The target was the protein component of ribonuclease P from Bacillota, a subunit of the enzyme that matures the 5′ ends of transfer RNAs. The site lay across a target helix and the neighboring strands, where aromatic and aliphatic side chains sat among basic ones.

Target sequence: MIRSEKASGRLPTLKKRAEFARVYARGKYKAGRLLVLYGLPNGRAVARFGLVVGRGVGSAVVRNRVRRRLREIFRRHRNAFKEGYDYVVVARQAAAGEGSRSLEQELLRAAKIIGVIKDAQGDRHLH

Starting design, an 82-residue minibinder: EPISKYLFKVINVVLYTIAMGKDIELMLEGLKMFQKMMQEVAKAKTNEEGMKIVEKYIKKLRAKGFPIDLSNPDDSVDVDYQ

Here is the predicted structure of the unmutated complex.
Amino acid sequence: MIRSEKASGRLPTLKKRAEFARVYARGKYKAGRLLVLYGLPNGRAVARFGLVVGRGVGSAVVRNRVRRRLREIFRRHRNAFKEGYDYVVVARQAAAGEGSRSLEQELLRAAKIIGVIKDAQGDRHLH
Amino acid sequence: EPISKYLFKVINVVLYTIAMGKDIELMLEGLKMFQKMMQEVAKAKTNEEGMKIVEKYIKKLRAKGFPIDLSNPDDSVDVDYQ
């Protein structure tokens, strides 16, 4: 079944290197074993998402897998993140050996710690 | 524009430290030092002054054992295409 989810459900993303750089320089962050999450107010109405999986994470195949997992986690939880922030996740080397559940748990924990989760009612579902 | 190019060289150090760092304490120190460097650069009156600040912090990072490589590493900053 083909839906227009990509056209209507796409994550707003960071595009330019300068946008990533501003987030690294000024954003609040929480580092963990698998990833670092940054968040920075962006002066826009919407949240935007970026992810970085560098060569240190592994081969091209491994990096693409980690990117897909992180993108899916952002997409699944996009409405839990506060609007008006630029978010960047930087994968660490250990992310290569972990499943999607571990990445998801660490990402959401980091998001709670830096205060970028909307008023969550005790689970991942939106109200 | 010249500031953006300069910052990308430093950003590559940050990304390398995050990805490759095995020592969490060293990584956290590097992240703190990077943001401290950026605060000082923001106060610099000239690009020349800003570049001296960056050079100072790179030397500090190297002295602490950071594997800093300013040559052009993989800088594929993947944005979500979805």

All structures and effects described here were computed, and no binding measurement contributed to them. The starting design met the target mainly through its first two helices and served as the current lead, against which each mutant was compared until another displaced it.

The first mutant carried S76A, in a binder loop where the serine had no consistent target contact. The predicted effect was strongly negative, and no reliable pose emerged. The contacts did not explain this, although the hydroxyl may have supported the loop's shape.

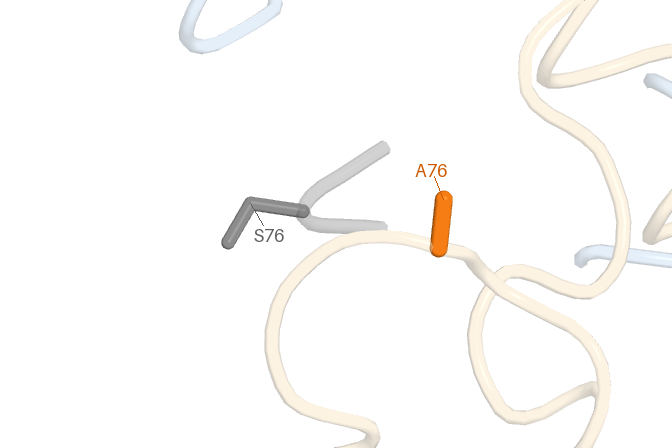
S76A superposed on the lead's pose, with no target residue near enough to draw; in the close-ups, old side chains are gray, new ones orange and target residues blue. Only one of the repeated predictions is pictured each time, with dashes for its possible hydrogen bonds; some don't hold up in repeat predictions, and the text doesn't count them.

Y81E replaced a tyrosine near the binder's C-terminus that likewise had no lasting contact with the target. This mutant was a far poorer predicted binder and could not be placed with confidence. The ring may have mattered in a way the lead's contacts did not reveal.

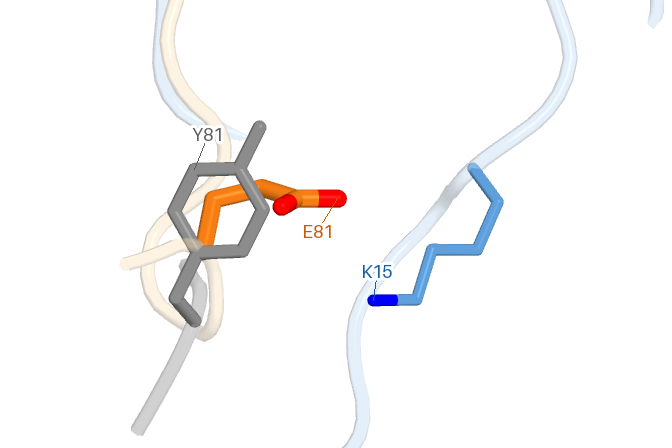
Y81E beside target K15.

F8Y, I18R and K32I were introduced together. In the first helix, F8 had packed against target R17 and A21, while I18 had lain against target V36, V90 and R92 and made a backbone hydrogen bond to R92. K32, in the second helix, had only grazed target Y29. The combination was computed to be highly unfavorable and left the pose uncertain. An arginine facing two valines and another arginine was a plausible cause, but was not tested alone.

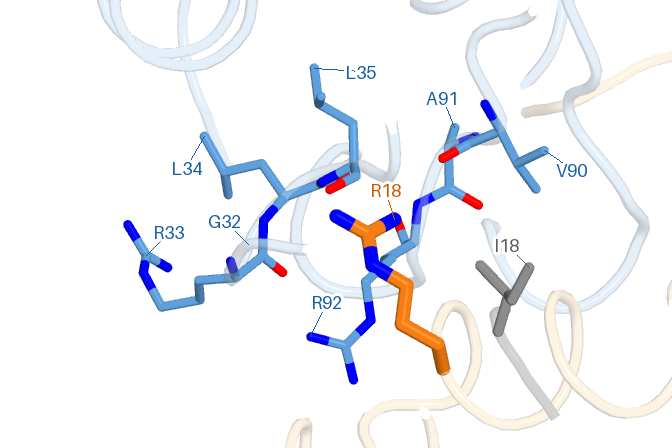
I18R superposed on the lead's pose, with target L34, V90 and R92 among the nearby residues.

The next mutant combined A19T, V77G and Q82D. A19 had shared a backbone hydrogen bond with target Q93, V77 had no stable contact, and Q82 had brushed target R71. The predicted effect was large and negative, with no dependable pose. Threonine might have strained the helix, or glycine loosened the binder's short strand, but their effects could not be separated.

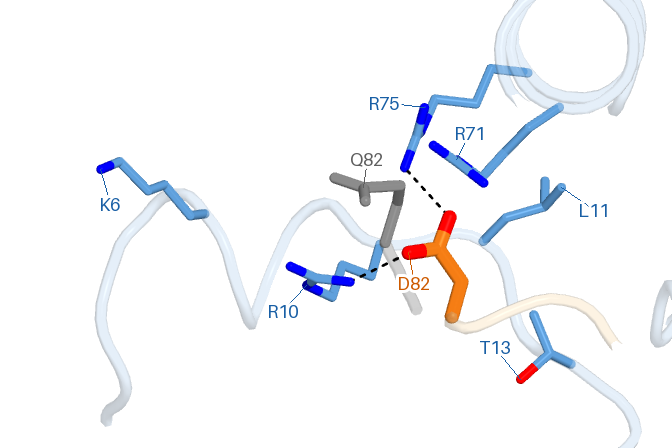
Q82D near target residues including T13, R71 and R75.

L31F altered a second-helix leucine that had packed against target Y29. The result was a much poorer predicted binder, lacking a well-defined pose. An aromatic ring may have fitted this spot less comfortably than a branched aliphatic side chain.

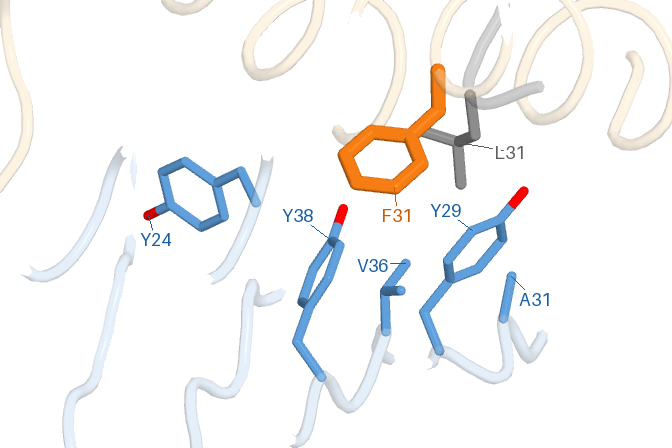
L31F among target Y24, Y29, A31, V36 and Y38.

I18S, V77L and Q82Y changed, respectively, the isoleucine lying on target V36, V90 and R92, the strand valine without a regular partner, and the glutamine at the edge of target R71. Together they were computed to be unfavorable. In a shifted pose, S18 hydrogen-bonded to target R92, L77 packed on target R55, and Y82 met target T13 and R71 while pairing its backbone with target G50. These gains apparently did not offset the lost packing at position 18 and the lost contacts of binder A19, M20 and G21.

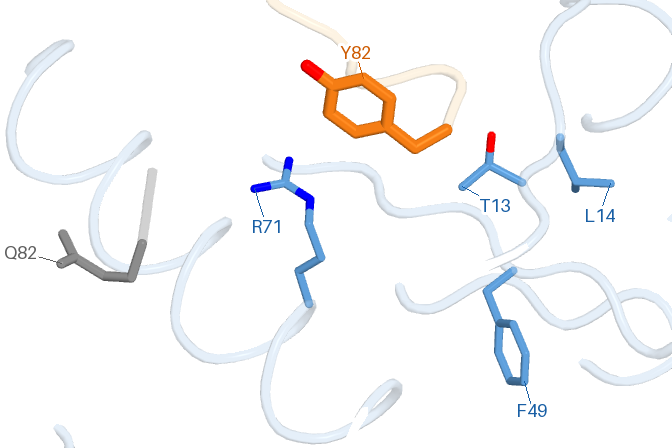
Q82Y near target T13, L14, F49 and R71, with the old binder superposed on the new pose.

Q35L replaced a second-helix glutamine that had hydrogen-bonded to the backbone of target Y24 and G27 and packed against target A25 and Y29. Its predicted effect was sharply negative, and no credible pose remained. Leucine's side chain cannot form hydrogen bonds, so it probably left the backbone at the end of the target helix without a partner.

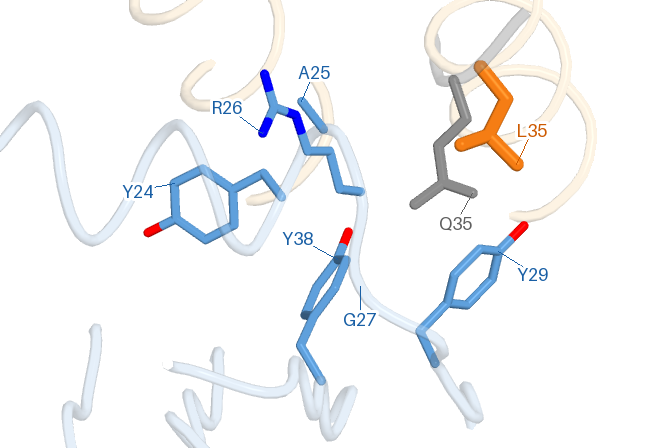
Q35L superposed on the lead's pose, beside target Y24, A25, G27 and Y29.

D74E, D75E and Y81F were conservative substitutions at loop positions, none of which had touched the target consistently. The mutant was a far poorer predicted binder whose placement was unresolved. The contacts offered no explanation.

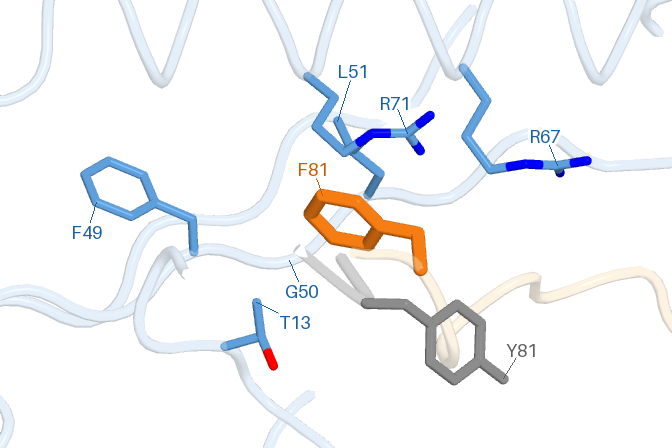
Y81F near target residues including F49, L51, R67 and R71.

L15E, I18Y and G21Q followed. L15 had packed on target Y24 and V90, I18 on target V36, V90 and R92, and the backbone of G21 had hydrogen-bonded to target R92. This set was computed to be very unfavorable and yielded no trustworthy pose. Burying glutamate against a nonpolar surface was likely costly, though either accompanying substitution could have contributed.

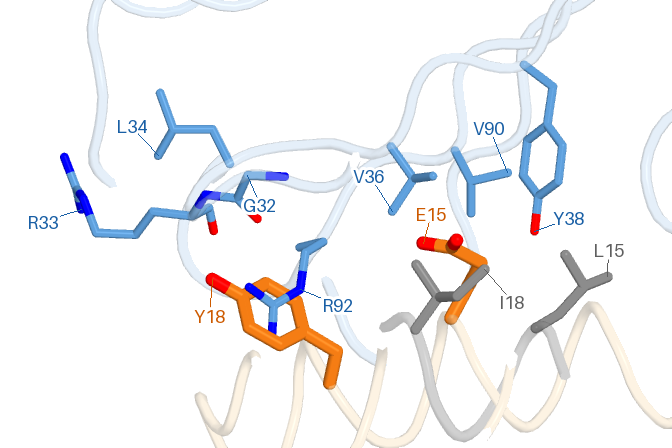
I18Y and L15E superposed on the lead's pose, near target V36, Y38, V90 and R92.

M38Y exchanged a second-helix methionine that had rested on target A25. The predicted effect was negative. The tyrosine still packed on A25, and binder M27 gained target A31, but binder I18 lost target V90. The rigid ring may have disturbed the seating of the helices without finding a new partner.

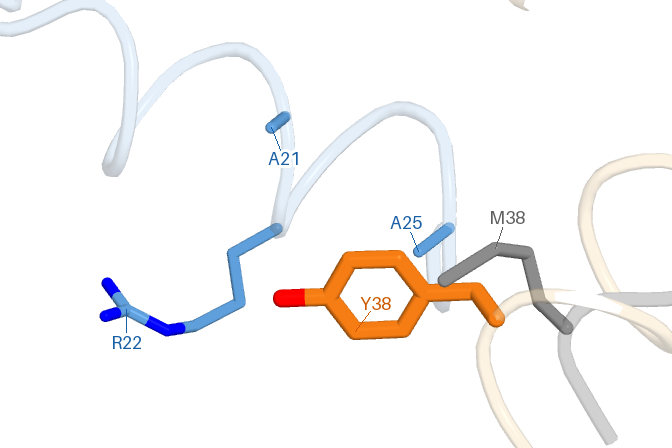
M38Y against target A21, R22 and A25.

D80N removed the charge from a loop aspartate that had only glancing contact with target L51. It was computed to be strongly unfavorable, with no convincing pose. That faint contact hardly accounted for the result, but weaker attraction to the basic target might have.

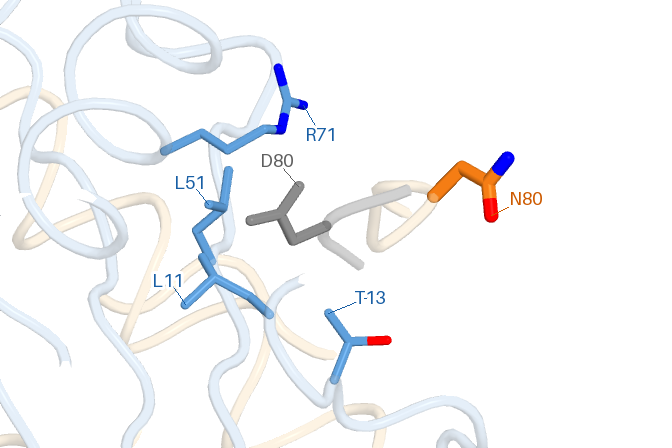
D80N superposed on the lead's pose, near target L11, T13, L51 and R71.

I18M changed only the isoleucine that had lain against target V36, V90 and R92. It gave a poorer predicted binder. Methionine retained both valines and the backbone hydrogen bond to R92 but no longer packed on that arginine, while binder D80 and Y81 gained contacts with target L51 and K15, respectively. Isoleucine's compact, branched shape seemed to suit this pose better.

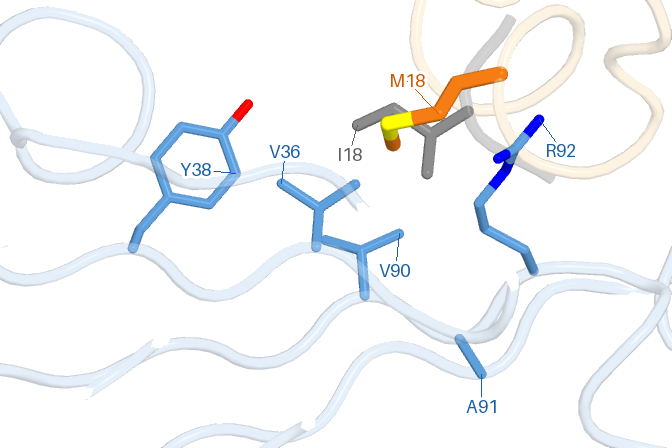
I18M beside target V36, Y38, V90, A91 and R92.

A19R enlarged the first-helix alanine whose backbone had bonded to that of target Q93. The predicted effect was heavily negative, and the binder had no settled position. A long, cationic side chain probably crowded the target strands and may have been repelled by target R92.

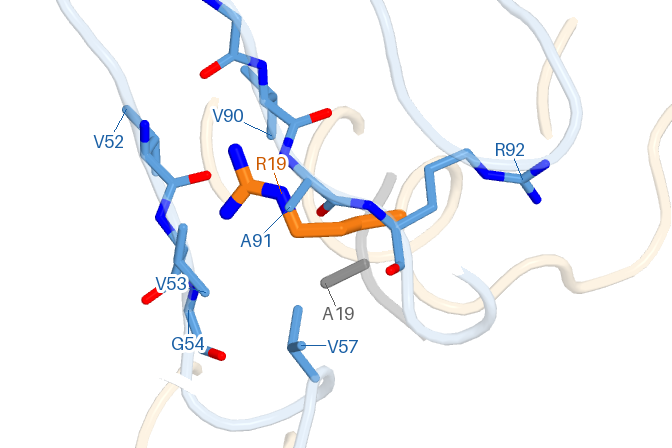
A19R superposed on the lead's pose, among target residues including V52, G54, V90 and R92.

K22R, K32R and D74N came next. Neither K22 nor D74 had a persistent target contact, and K32 had scarcely reached target Y29. The mutant was computed to be highly unfavorable and had no reliable pose. The contacts gave no reason, although, like D80N, it removed an acid from a binder facing a basic protein.

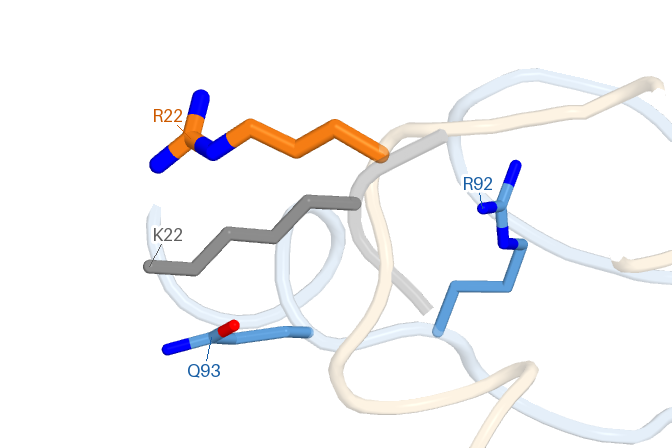
K22R near target R92 and Q93.

G21D, L31Y and Q82E were made together. G21 had formed a backbone hydrogen bond to target R92, L31 had packed on target Y29, and Q82 had brushed target R71. The predicted effect was strongly positive, and this mutant became the current lead. In a shifted pose, D21 kept the bond to R92, Y31 reached target Y29, V36 and Y38, and E82 lightly touched target T13, L14 and K15. Binder I3 and N12 gained hydrogen bonds to target R17 and Y24, respectively, and binder F8 gained target F20, while binder I18 lost target V90 and R92. The added negative charge plausibly complemented the target, but this mutant alone could not apportion the credit.

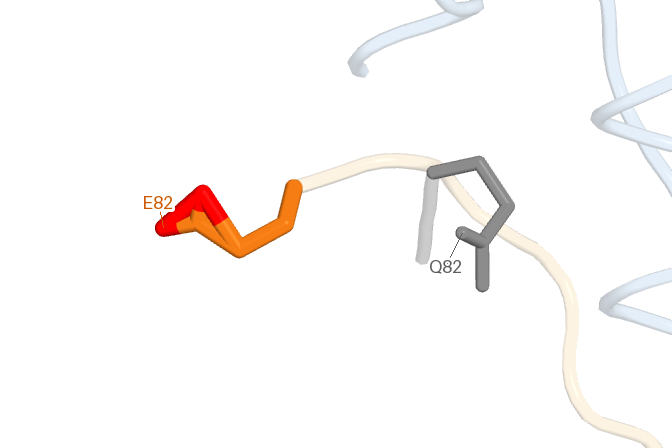
Q82E with the old binder superposed on the new pose and no target residue near enough to draw.

Y31L restored leucine in the new lead, where the tyrosine had packed on target Y29, V36 and Y38. It produced a better predicted binder and became the current lead. L31 kept target Y29 and V36, and binder Q35 gained a hydrogen bond to the backbone of target Y24 and packing on Y29, although binder D78 lost target R67. The smaller side chain perhaps let the second helix settle more closely, in keeping with L31F. The earlier gain therefore appeared to come from G21D, Q82E or both.

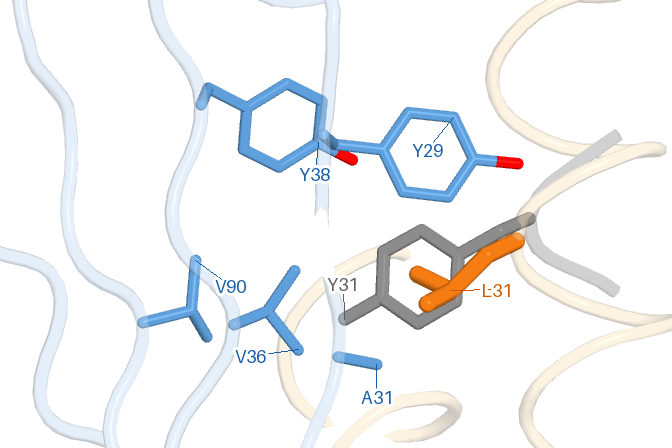
Y31L among target Y24's neighbors Y29, A31, V36, Y38 and V90.

This mutant was the best design overall. It carried forward only G21D and Q82E and was a far better predicted binder than the starting design, with a confidently modelled interface.

Final design: EPISKYLFKVINVVLYTIAMDKDIELMLEGLKMFQKMMQEVAKAKTNEEGMKIVEKYIKKLRAKGFPIDLSNPDDSVDVDYE

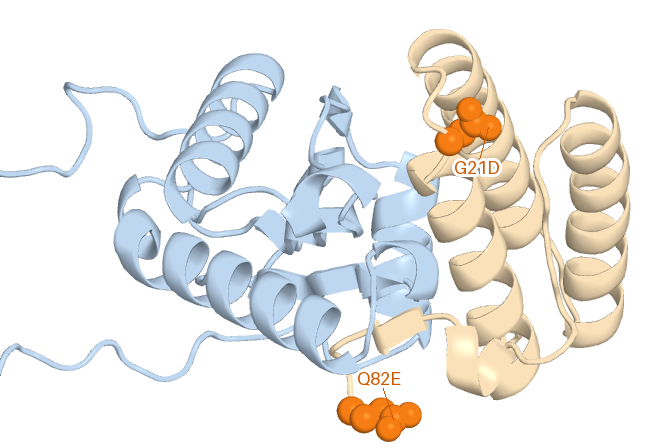
The final complex, with the target pale blue, the binder pale orange and the side chains that differ from the start shown as orange spheres.

Taken together, the predictions favored a nonpolar helical face, with binder F8, I11, L15, F34 and M38 covering the target surface around F20, Y24, A25 and V90, and Y16 and M20 lying against target G56. They favored leucine over an aromatic ring at binder position 31, a small residue at 19, and a glutamine at 35 able to hydrogen-bond to the target backbone. Isoleucine was preferred at 18, although it was varied only before the pose changed.

The predictions also favored an acidic rim, with binder D21 beside target R92 and an intact C-terminal segment. In the final model, the backbones of binder S76, D78 and D80 paired with target R55, V53 and L51, while D78 and D80 formed salt bridges with target R63 and R71, and binder Y81 packed on target K15 and F20. The changes to avoid, by these predictions, were added bulk at 19, 31 or 38, loss of the amide at 35 or the acid at 80, and replacement of S76 or Y81, both of which had seemed idle in the starting design.